# Designing a nanobody against IbaG: a round-by-round review

The binding site on IbaG, an acid stress protein from Gammaproteobacteria, poses a mixed chemical problem. Small and greasy side chains form shallow nonpolar patches, and acidic, basic and polar residues sit among them. A binder has to cover the nonpolar surface without stranding charge, and still answer the polar groups around it. The binder here is a nanobody, a single antibody domain that reaches its target mainly through three loops, CDR1 to CDR3. The structures and binding effects described below all come from computation; none has been measured.

Target sequence, IbaG: MLGFASPCSSQLRTIPRLSNAVVSVNGMGMQVELIEQRLLEHFPSSDVKVNGDGSHFDVRVVSAAFLDLRAVKRQQLVYAAVNDWIKDGSLHAINIKALTPDEAQP

Starting nanobody sequence: QVQLQESGGGLVQPGGSLRLSCAASGFTFSILYMRWYRQAPGEEREFVAFIYVKIDIINYADSVKGRFTISRDNGKNTLYLQMNSLKPEDTAVYFCVAISRNDETSWGQGTQVTVSS

Folding the sequences together gives this model.
């Protein structure tokens, strides 16, 4: 415990500004959760699973939003949900499996 | 709570054009995507066109691609379907559909399009 090098307060609340949502770092589990949260926002009531190793992410989305859409259009919808992260380099590689509920049944 | 009202249907000769409108009201800020469907007498409902309203990702059924154009007016919450080069097989009731972020689906009442020689 080192005295008050900074007299900001007698309380030690030097909590660094945490910017996990705006800072892209490879290998952080928070990135998987952020992708999942973003996809659920754009595909409500969907089944979303995201796995990744920090450089490559596999994304599975099951949603009625994909009804009557060809695969390329489905991928465009998923890309649109995370496009800002793709453009700024936070999200480098993503493999998309976009299914309707009927297609996801065994 | 989204309400949809279609207009612009009618009788037209083959090769003619119509522009359908779908006015959305209520909680329109919650709409994620919109579609046009059609249903001819005795037929199952058929997909026509799709738009993802956030960035205008658009898709058409093969039977209408190149002839129909979906678009929207953000300022008026209105969806359009421009139908050109109409054929007798395009005769149907056309429905506007909105799907909201709470997964609520809203249907319009439909507008009749009749293409007859």
């Amino acid at each position: 415990m080192l005295g008050f090098a900074s007299p900001c307060s007698s309380q030690l609340r030097t909590i660094p500004r945490l910017s996990n949502a705006v800072v892209s770092v490879n290998g952080m589990g928070m990135q998987v959760e952020l992708i999942e949260q973003r996809l659920l926002e754009h595909f409500p009531s969907s089944d979303v699973k995201v796995n990744g190793d920090g450089s490559h992410f596999d994304v599975r989305v099951v949603s009625a939003a994909f009804l009557d859409l060809r695969a390329v259009k489905r991928q465009q919808l998923v890309y649109a949900a995370v496009n800002d992260w793709i453009k700024d380099g936070s999200l480098h590689a993503i493999n998309i499996k976009a299914l309707t509920p009927d297609e996801a049944q065994p | 709570q989204v309400q949809l009202q279609e207009s612009g249907g009618g009788l037209v000769q083959p090769g003619g054009s119509l522009r359908l409108s779908c006015a959305a009201s209520g909680f329109t800020f919650s709409i994620l995507y919109m579609r046009w469907y059609r249903q001819a007498p005795g037929e199952e409902r058929e997909f026509v066109a799709f738009i993802y309203v956030k960035i205008d990702i658009i898709n058409y059924a093969d039977s209408v691609k190149g002839r129909f154009t979906i678009s929207r007016d953000n300022g008026k919450n209105t969806l359009y379907l421009q139908m050109n080069s109409l054929k007798p097989e395009d005769t149907a009731v056309y429905f506007c559909v909105a799907i909201s972020r709470n997964d609520e689906t809203s249907w319009g009442q439909g507008t009749q399009v009749t293409v007859s020689s």

Residues are numbered sequentially along each chain. On the target, A64, A65, L67, L69, L77 and A80 supply much of the nonpolar surface. H42, D68, R70, K73 and Q76 bring polarity or charge, and P44 and S45 lie in a loop. In the starting model, the binder's CDR1 meets P44, A65, L67 and D68, its CDR2 spans H42, L69, K73, Q76, L77 and A80, and D103 in CDR3 touches S45.

## Round 1: F50→L

F50 sits in the binder's CDR2, where its aromatic ring rests against target residues L69 and L77. The substitution keeps the position nonpolar but removes the ring. The result is a predicted loss of plain size, and the starting design remains the incumbent. The model does not place L50 reliably, so its contacts are uncertain. Leucine is smaller than phenylalanine and probably covers the two target leucines less fully.

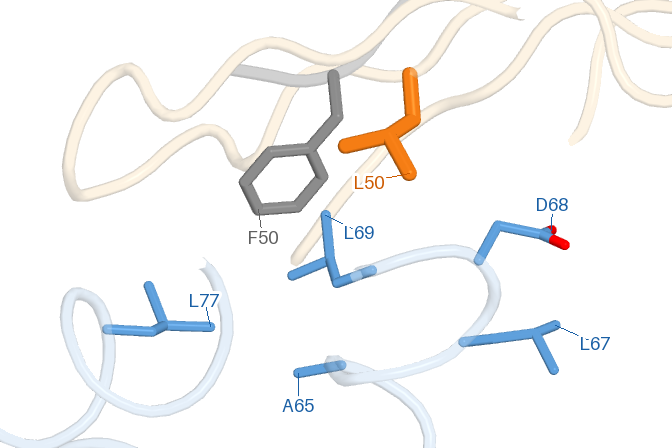
Close-up of F50→L, with the old side chain in gray, the new one in orange and target residues A65, L67, D68, L69 and L77 in blue. Here and below, any dashes link polar atoms that lie close in one sampled model; the text follows the consensus of the predictions, so the two can differ.

## Round 2: I99→L

I99 is in CDR3 and has no lasting contact with the target in the starting model. Leucine has the same size and greasiness but branches differently. This round brings a plain predicted gain, and I99→L is carried forward in the new incumbent. L99 makes no lasting contact either, and two salt bridges elsewhere disappear: binder R35 with target D68, and binder D62 with target R70. The contacts therefore do not explain the improvement.

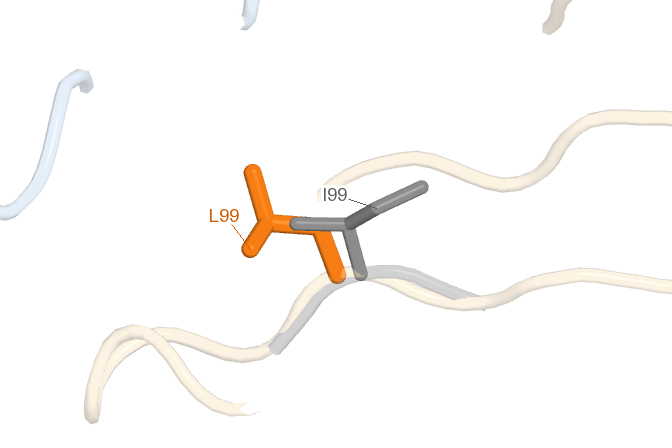
Close-up of I99→L, where no target residue is close enough to be drawn.

## Round 3: Y52→D

In the incumbent, Y52 of CDR2 hydrogen-bonds to target H42 and lies against L77. Aspartate is shorter, has no ring and carries a negative charge. No real change in binding is predicted, and the incumbent stays. D52 still touches L77 but loses the bond to H42, while binder R101 picks up a contact with P44. That new contact may offset part of what is lost, though the model cannot confirm it.

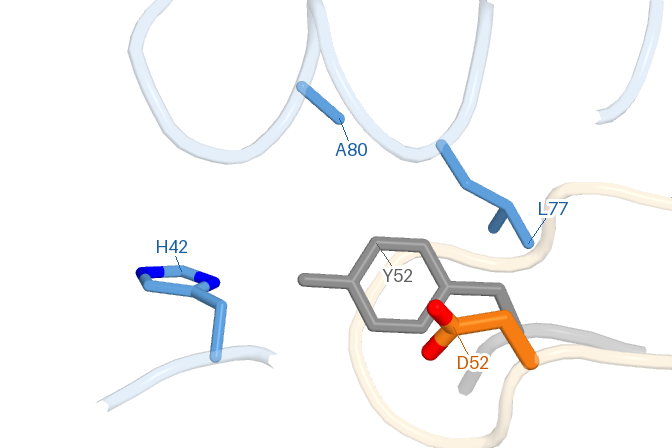
Close-up of Y52→D, with target residues H42, L77 and A80.

## Round 4: Y52→M

The same tyrosine, with its hydrogen bond to H42 and its contact with L77, is now exchanged for methionine, which is flexible and nonpolar. A large predicted loss follows, and the incumbent is kept. The model cannot settle where M52 goes. Losing the H42 bond is not a sufficient explanation, since D52 lacked it too. Methionine, however, offers little polarity beside the histidine, which may be part of the problem.

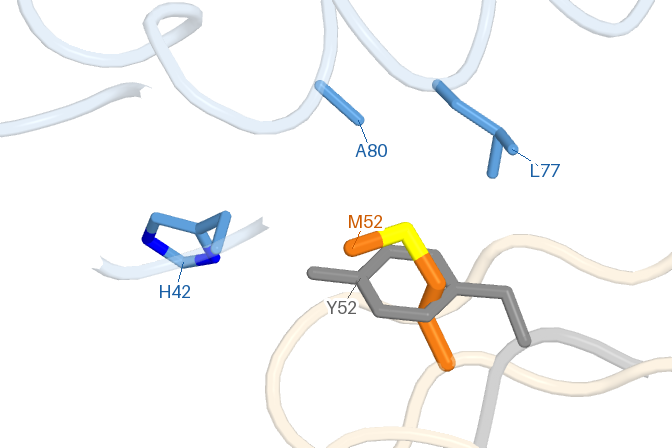
Close-up of Y52→M, with target residues H42, L77 and A80.

## Round 5: I58→T

I58, also in CDR2, meets the target through its backbone, which hydrogen-bonds to K73. Threonine is smaller and more polar. The substitution costs the design a plain amount of predicted affinity, so it is not adopted. T58 keeps the same backbone bond to K73, so the listed contacts give no reason for the loss.

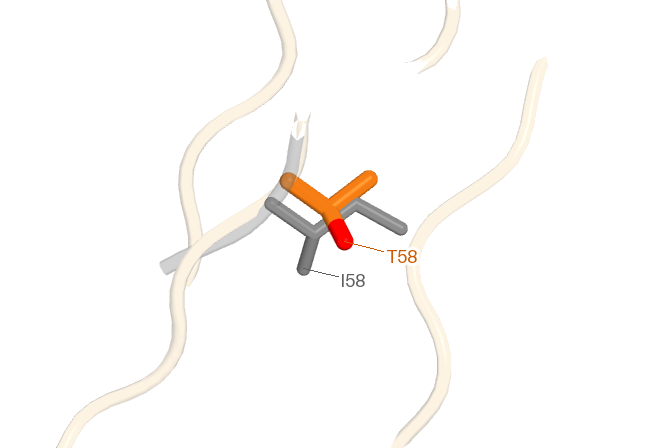
Close-up of I58→T, where no target residue is close enough to be drawn.

## Round 6: D103→K

D103 in CDR3 both hydrogen-bonds to target S45 and rests against it. Lysine reverses the charge and lengthens the side chain. The predicted loss is large, and D103 stays in the incumbent. K103 has no dependable position in the model. The reversed charge is a likely cause, although S45 is itself neutral and does not show what the negative charge is answering.

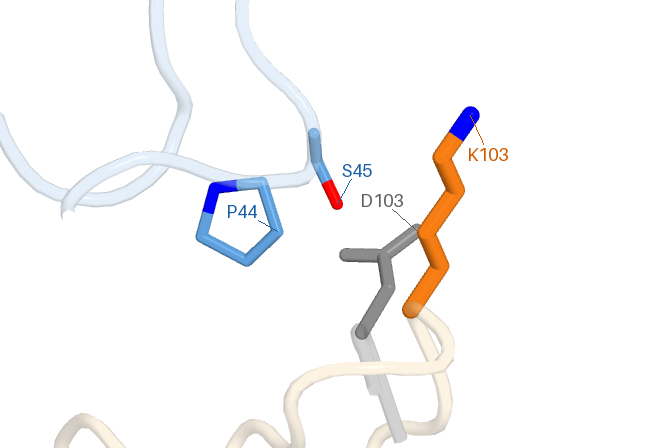
Close-up of D103→K, with target residues P44 and S45.

## Round 7: I57→V

I57 of CDR2 lies against target residues Q76 and L77. Valine is equally nonpolar but one carbon shorter. The outcome is a plain predicted loss, leaving the incumbent unchanged. V57 still reaches L77 but no longer Q76, which suits its smaller size. The salt bridge between binder D62 and target R70 returns in this model, evidently without making up the difference.

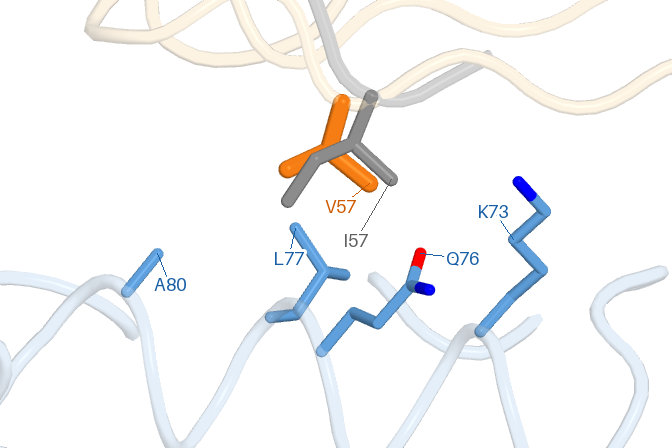
Close-up of I57→V, with target residues K73, Q76, L77 and A80.

## Round 8: F50→L

This substitution appeared in Round 1, but the background now contains L99. F50 again covers L69 and L77 before the change. This time the predicted loss is large, and the incumbent holds. L50 is once more poorly defined in the model. The direction agrees with the earlier round, and the same inference fits: leucine is probably too small to replace the aromatic ring here.

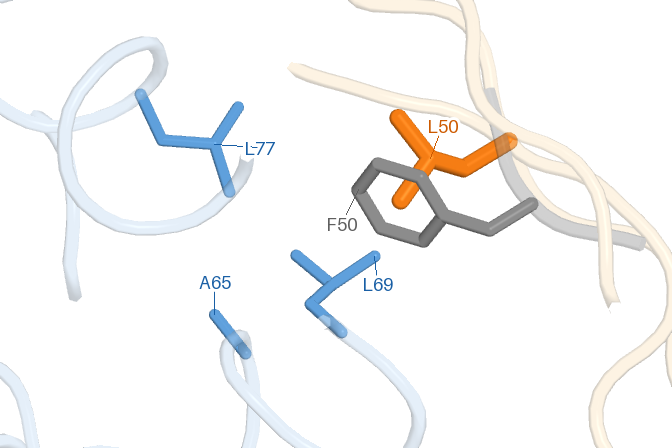
Close-up of F50→L in the background containing L99, with target residues A65, L69 and L77.

## Round 9: Y52→W

Y52 still bonds to H42 and touches L77 in the incumbent. Tryptophan keeps an aromatic side chain but is larger and less polar overall. Predicted binding falls by a large margin, so Y52 remains. The model gives W52 no trustworthy placement. Across the three replacements, the mostly nonpolar methionine and tryptophan fare badly while charged aspartate holds level, which hints that polarity near H42 matters.

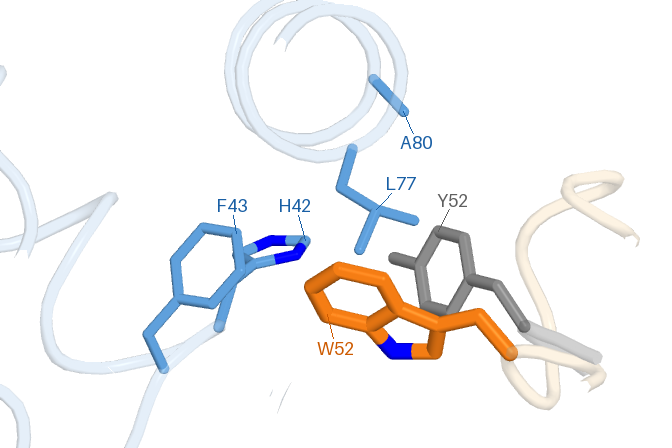
Close-up of Y52→W, with target residues H42, F43, L77 and A80.

## Round 10: L32→Y

L32 in CDR1 rests against target P44 and makes no other contact. Tyrosine adds an aromatic ring and a hydroxyl group. This yields a large predicted gain, and L32→Y joins I99→L in the new incumbent. Y32 keeps P44, adds H42, and hydrogen-bonds to the backbone of E41. Nearby, Y52 now also touches H42, and R101 meets P44 and bonds to S45 through its own backbone; N59 loses its bond to the backbone of D68. The larger, partly polar side chain probably helps by engaging more of this loop.

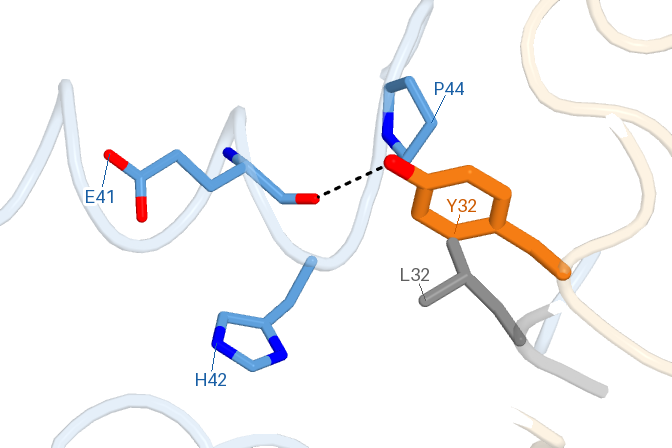
Close-up of L32→Y, with target residues E41, H42 and P44.

## Round 11: N102→R

N102 in CDR3 makes only marginal contact with target S45. Arginine is much longer and positively charged. A large predicted loss results, and the incumbent stands. R102 touches S45 no more firmly than asparagine did, and neighboring D103 loses its own contact with that serine. The added bulk or charge may be disturbing this part of CDR3.

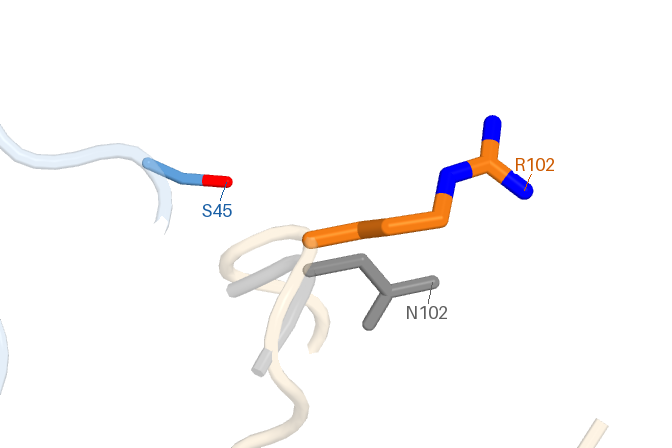
Close-up of N102→R, with target residue S45.

## Round 12: L99→R

In the current incumbent, L99 lies against target A64, a contact absent when leucine first entered this position. Arginine is longer and charged. The change carries a large predicted loss and is dropped. No reliable placement emerges for R99. A bulky, charged side chain is a plausible mismatch for a spot facing a small nonpolar alanine.

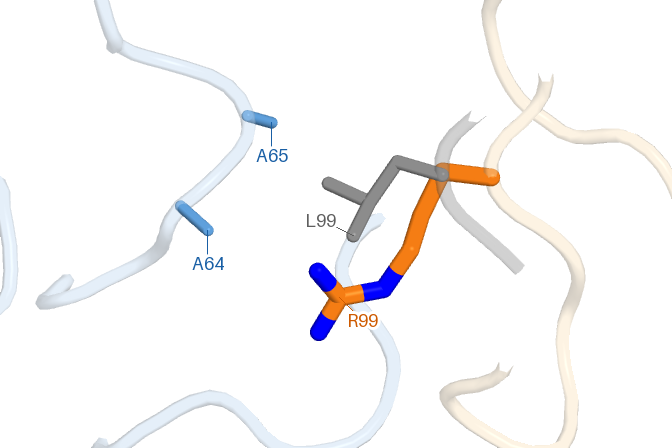
Close-up of L99→R, with target residues A64 and A65.

## Round 13: L99→W

L99 and its contact with A64 are the starting point again, now with tryptophan as the replacement: nonpolar for the most part, but far bulkier. Again the predicted loss is large, and L99 is retained. W99 is not confidently positioned. Since this side chain is uncharged, charge cannot be the only difficulty at 99; size is a likely one.

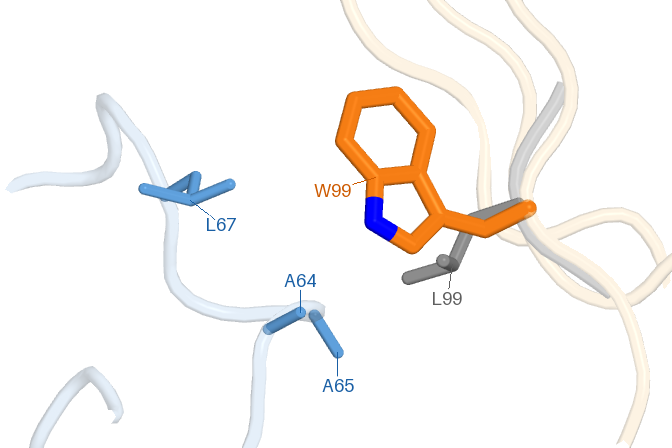
Close-up of L99→W, with target residues A64, A65 and L67.

## Round 14: D103→N

D103 still rests against S45 in the incumbent. Asparagine is almost the same size but neutral. Even so, a large predicted loss follows, and the aspartate stays. N103 has only glancing contact with S45 and A64. With size nearly constant, the missing negative charge is the probable cause, which also fits the earlier result with lysine.

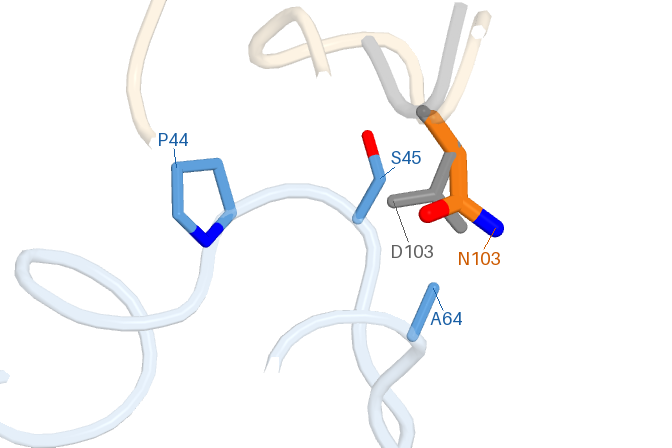
Close-up of D103→N, with target residues P44, S45 and A64.

## Round 15: L99→F

Phenylalanine now replaces the leucine that touches A64; it is nonpolar and smaller than tryptophan, yet larger than leucine. The model predicts a large loss, and the incumbent is unchanged. F99 has no lasting target contact. Y32 loses its bond to the E41 backbone and its contact with H42, and Y33 loses a bond to the H42 backbone, while Y52 gains one there. Excess size at 99 again seems the likeliest reason.

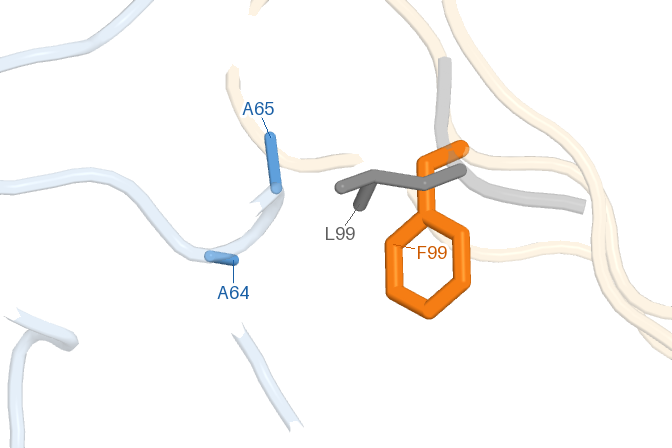
Close-up of L99→F, with target residues A64 and A65.

## Round 16: I55→L

I55 in CDR2 lies against target A80. Leucine has the same size and greasiness with a different branching pattern. The result is a plain predicted gain, and I55→L enters the incumbent. L55 keeps A80 and also touches H42. That broader contact may account for the improvement.

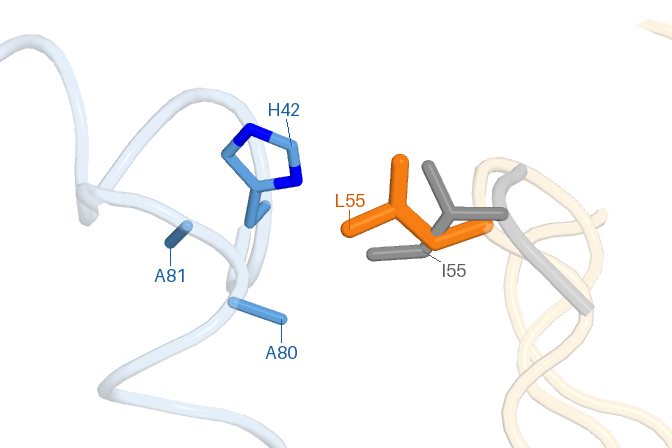
Close-up of I55→L, with target residues H42, A80 and A81.

## The overall best design

The best design is the one reached in Round 16. It carries three substitutions, L32→Y, I55→L and I99→L, and is predicted to bind far better than the starting nanobody.

Final nanobody sequence: QVQLQESGGGLVQPGGSLRLSCAASGFTFSIYYMRWYRQAPGEEREFVAFIYVKLDIINYADSVKGRFTISRDNGKNTLYLQMNSLKPEDTAVYFCVALSRNDETSWGQGTQVTVSS

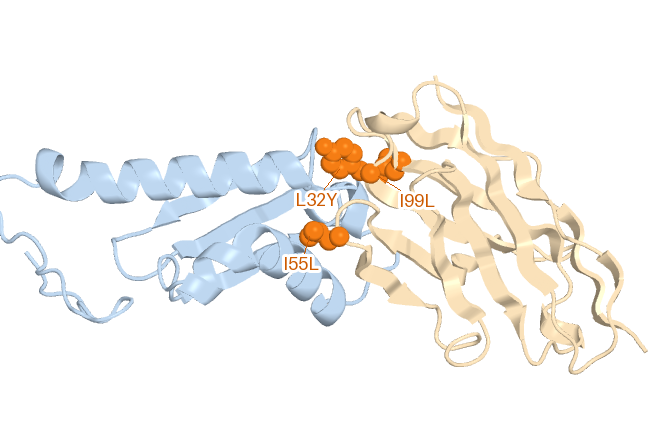
The whole final complex, with the target in pale blue, the binder in pale orange and the side chains that differ from the start as orange spheres.

## What this target wants from a binder

The predictions favor an aromatic, partly polar side chain at binder position 32, where tyrosine engages E41, H42 and P44. Position 52 also faces H42, as well as L77; tyrosine serves there, aspartate is about level, and methionine and tryptophan are best avoided.

Along L69, L77 and A80, the predictions favor well-filled nonpolar contacts: phenylalanine at 50, isoleucine at 57 and leucine at 55. Trimming 50 to leucine or 57 to valine is expected to cost affinity. Isoleucine is also preferred to threonine at 58, though the contacts do not show why.

In CDR3, position 99 favors leucine near A64. Isoleucine is predicted to be weaker, and arginine, phenylalanine and tryptophan much weaker, so large side chains are a poor bet. Position 103 appears to need aspartate's negative charge near S45, and arginine at neighboring 102 should be avoided.

R35, Y37, F47 and D62 meet L67, D68 and R70 in the final model, but no substitution tests them, so their importance remains open. The D62 salt bridge to R70 is a poor guide by itself: it vanishes in one predicted gain and returns in one predicted loss.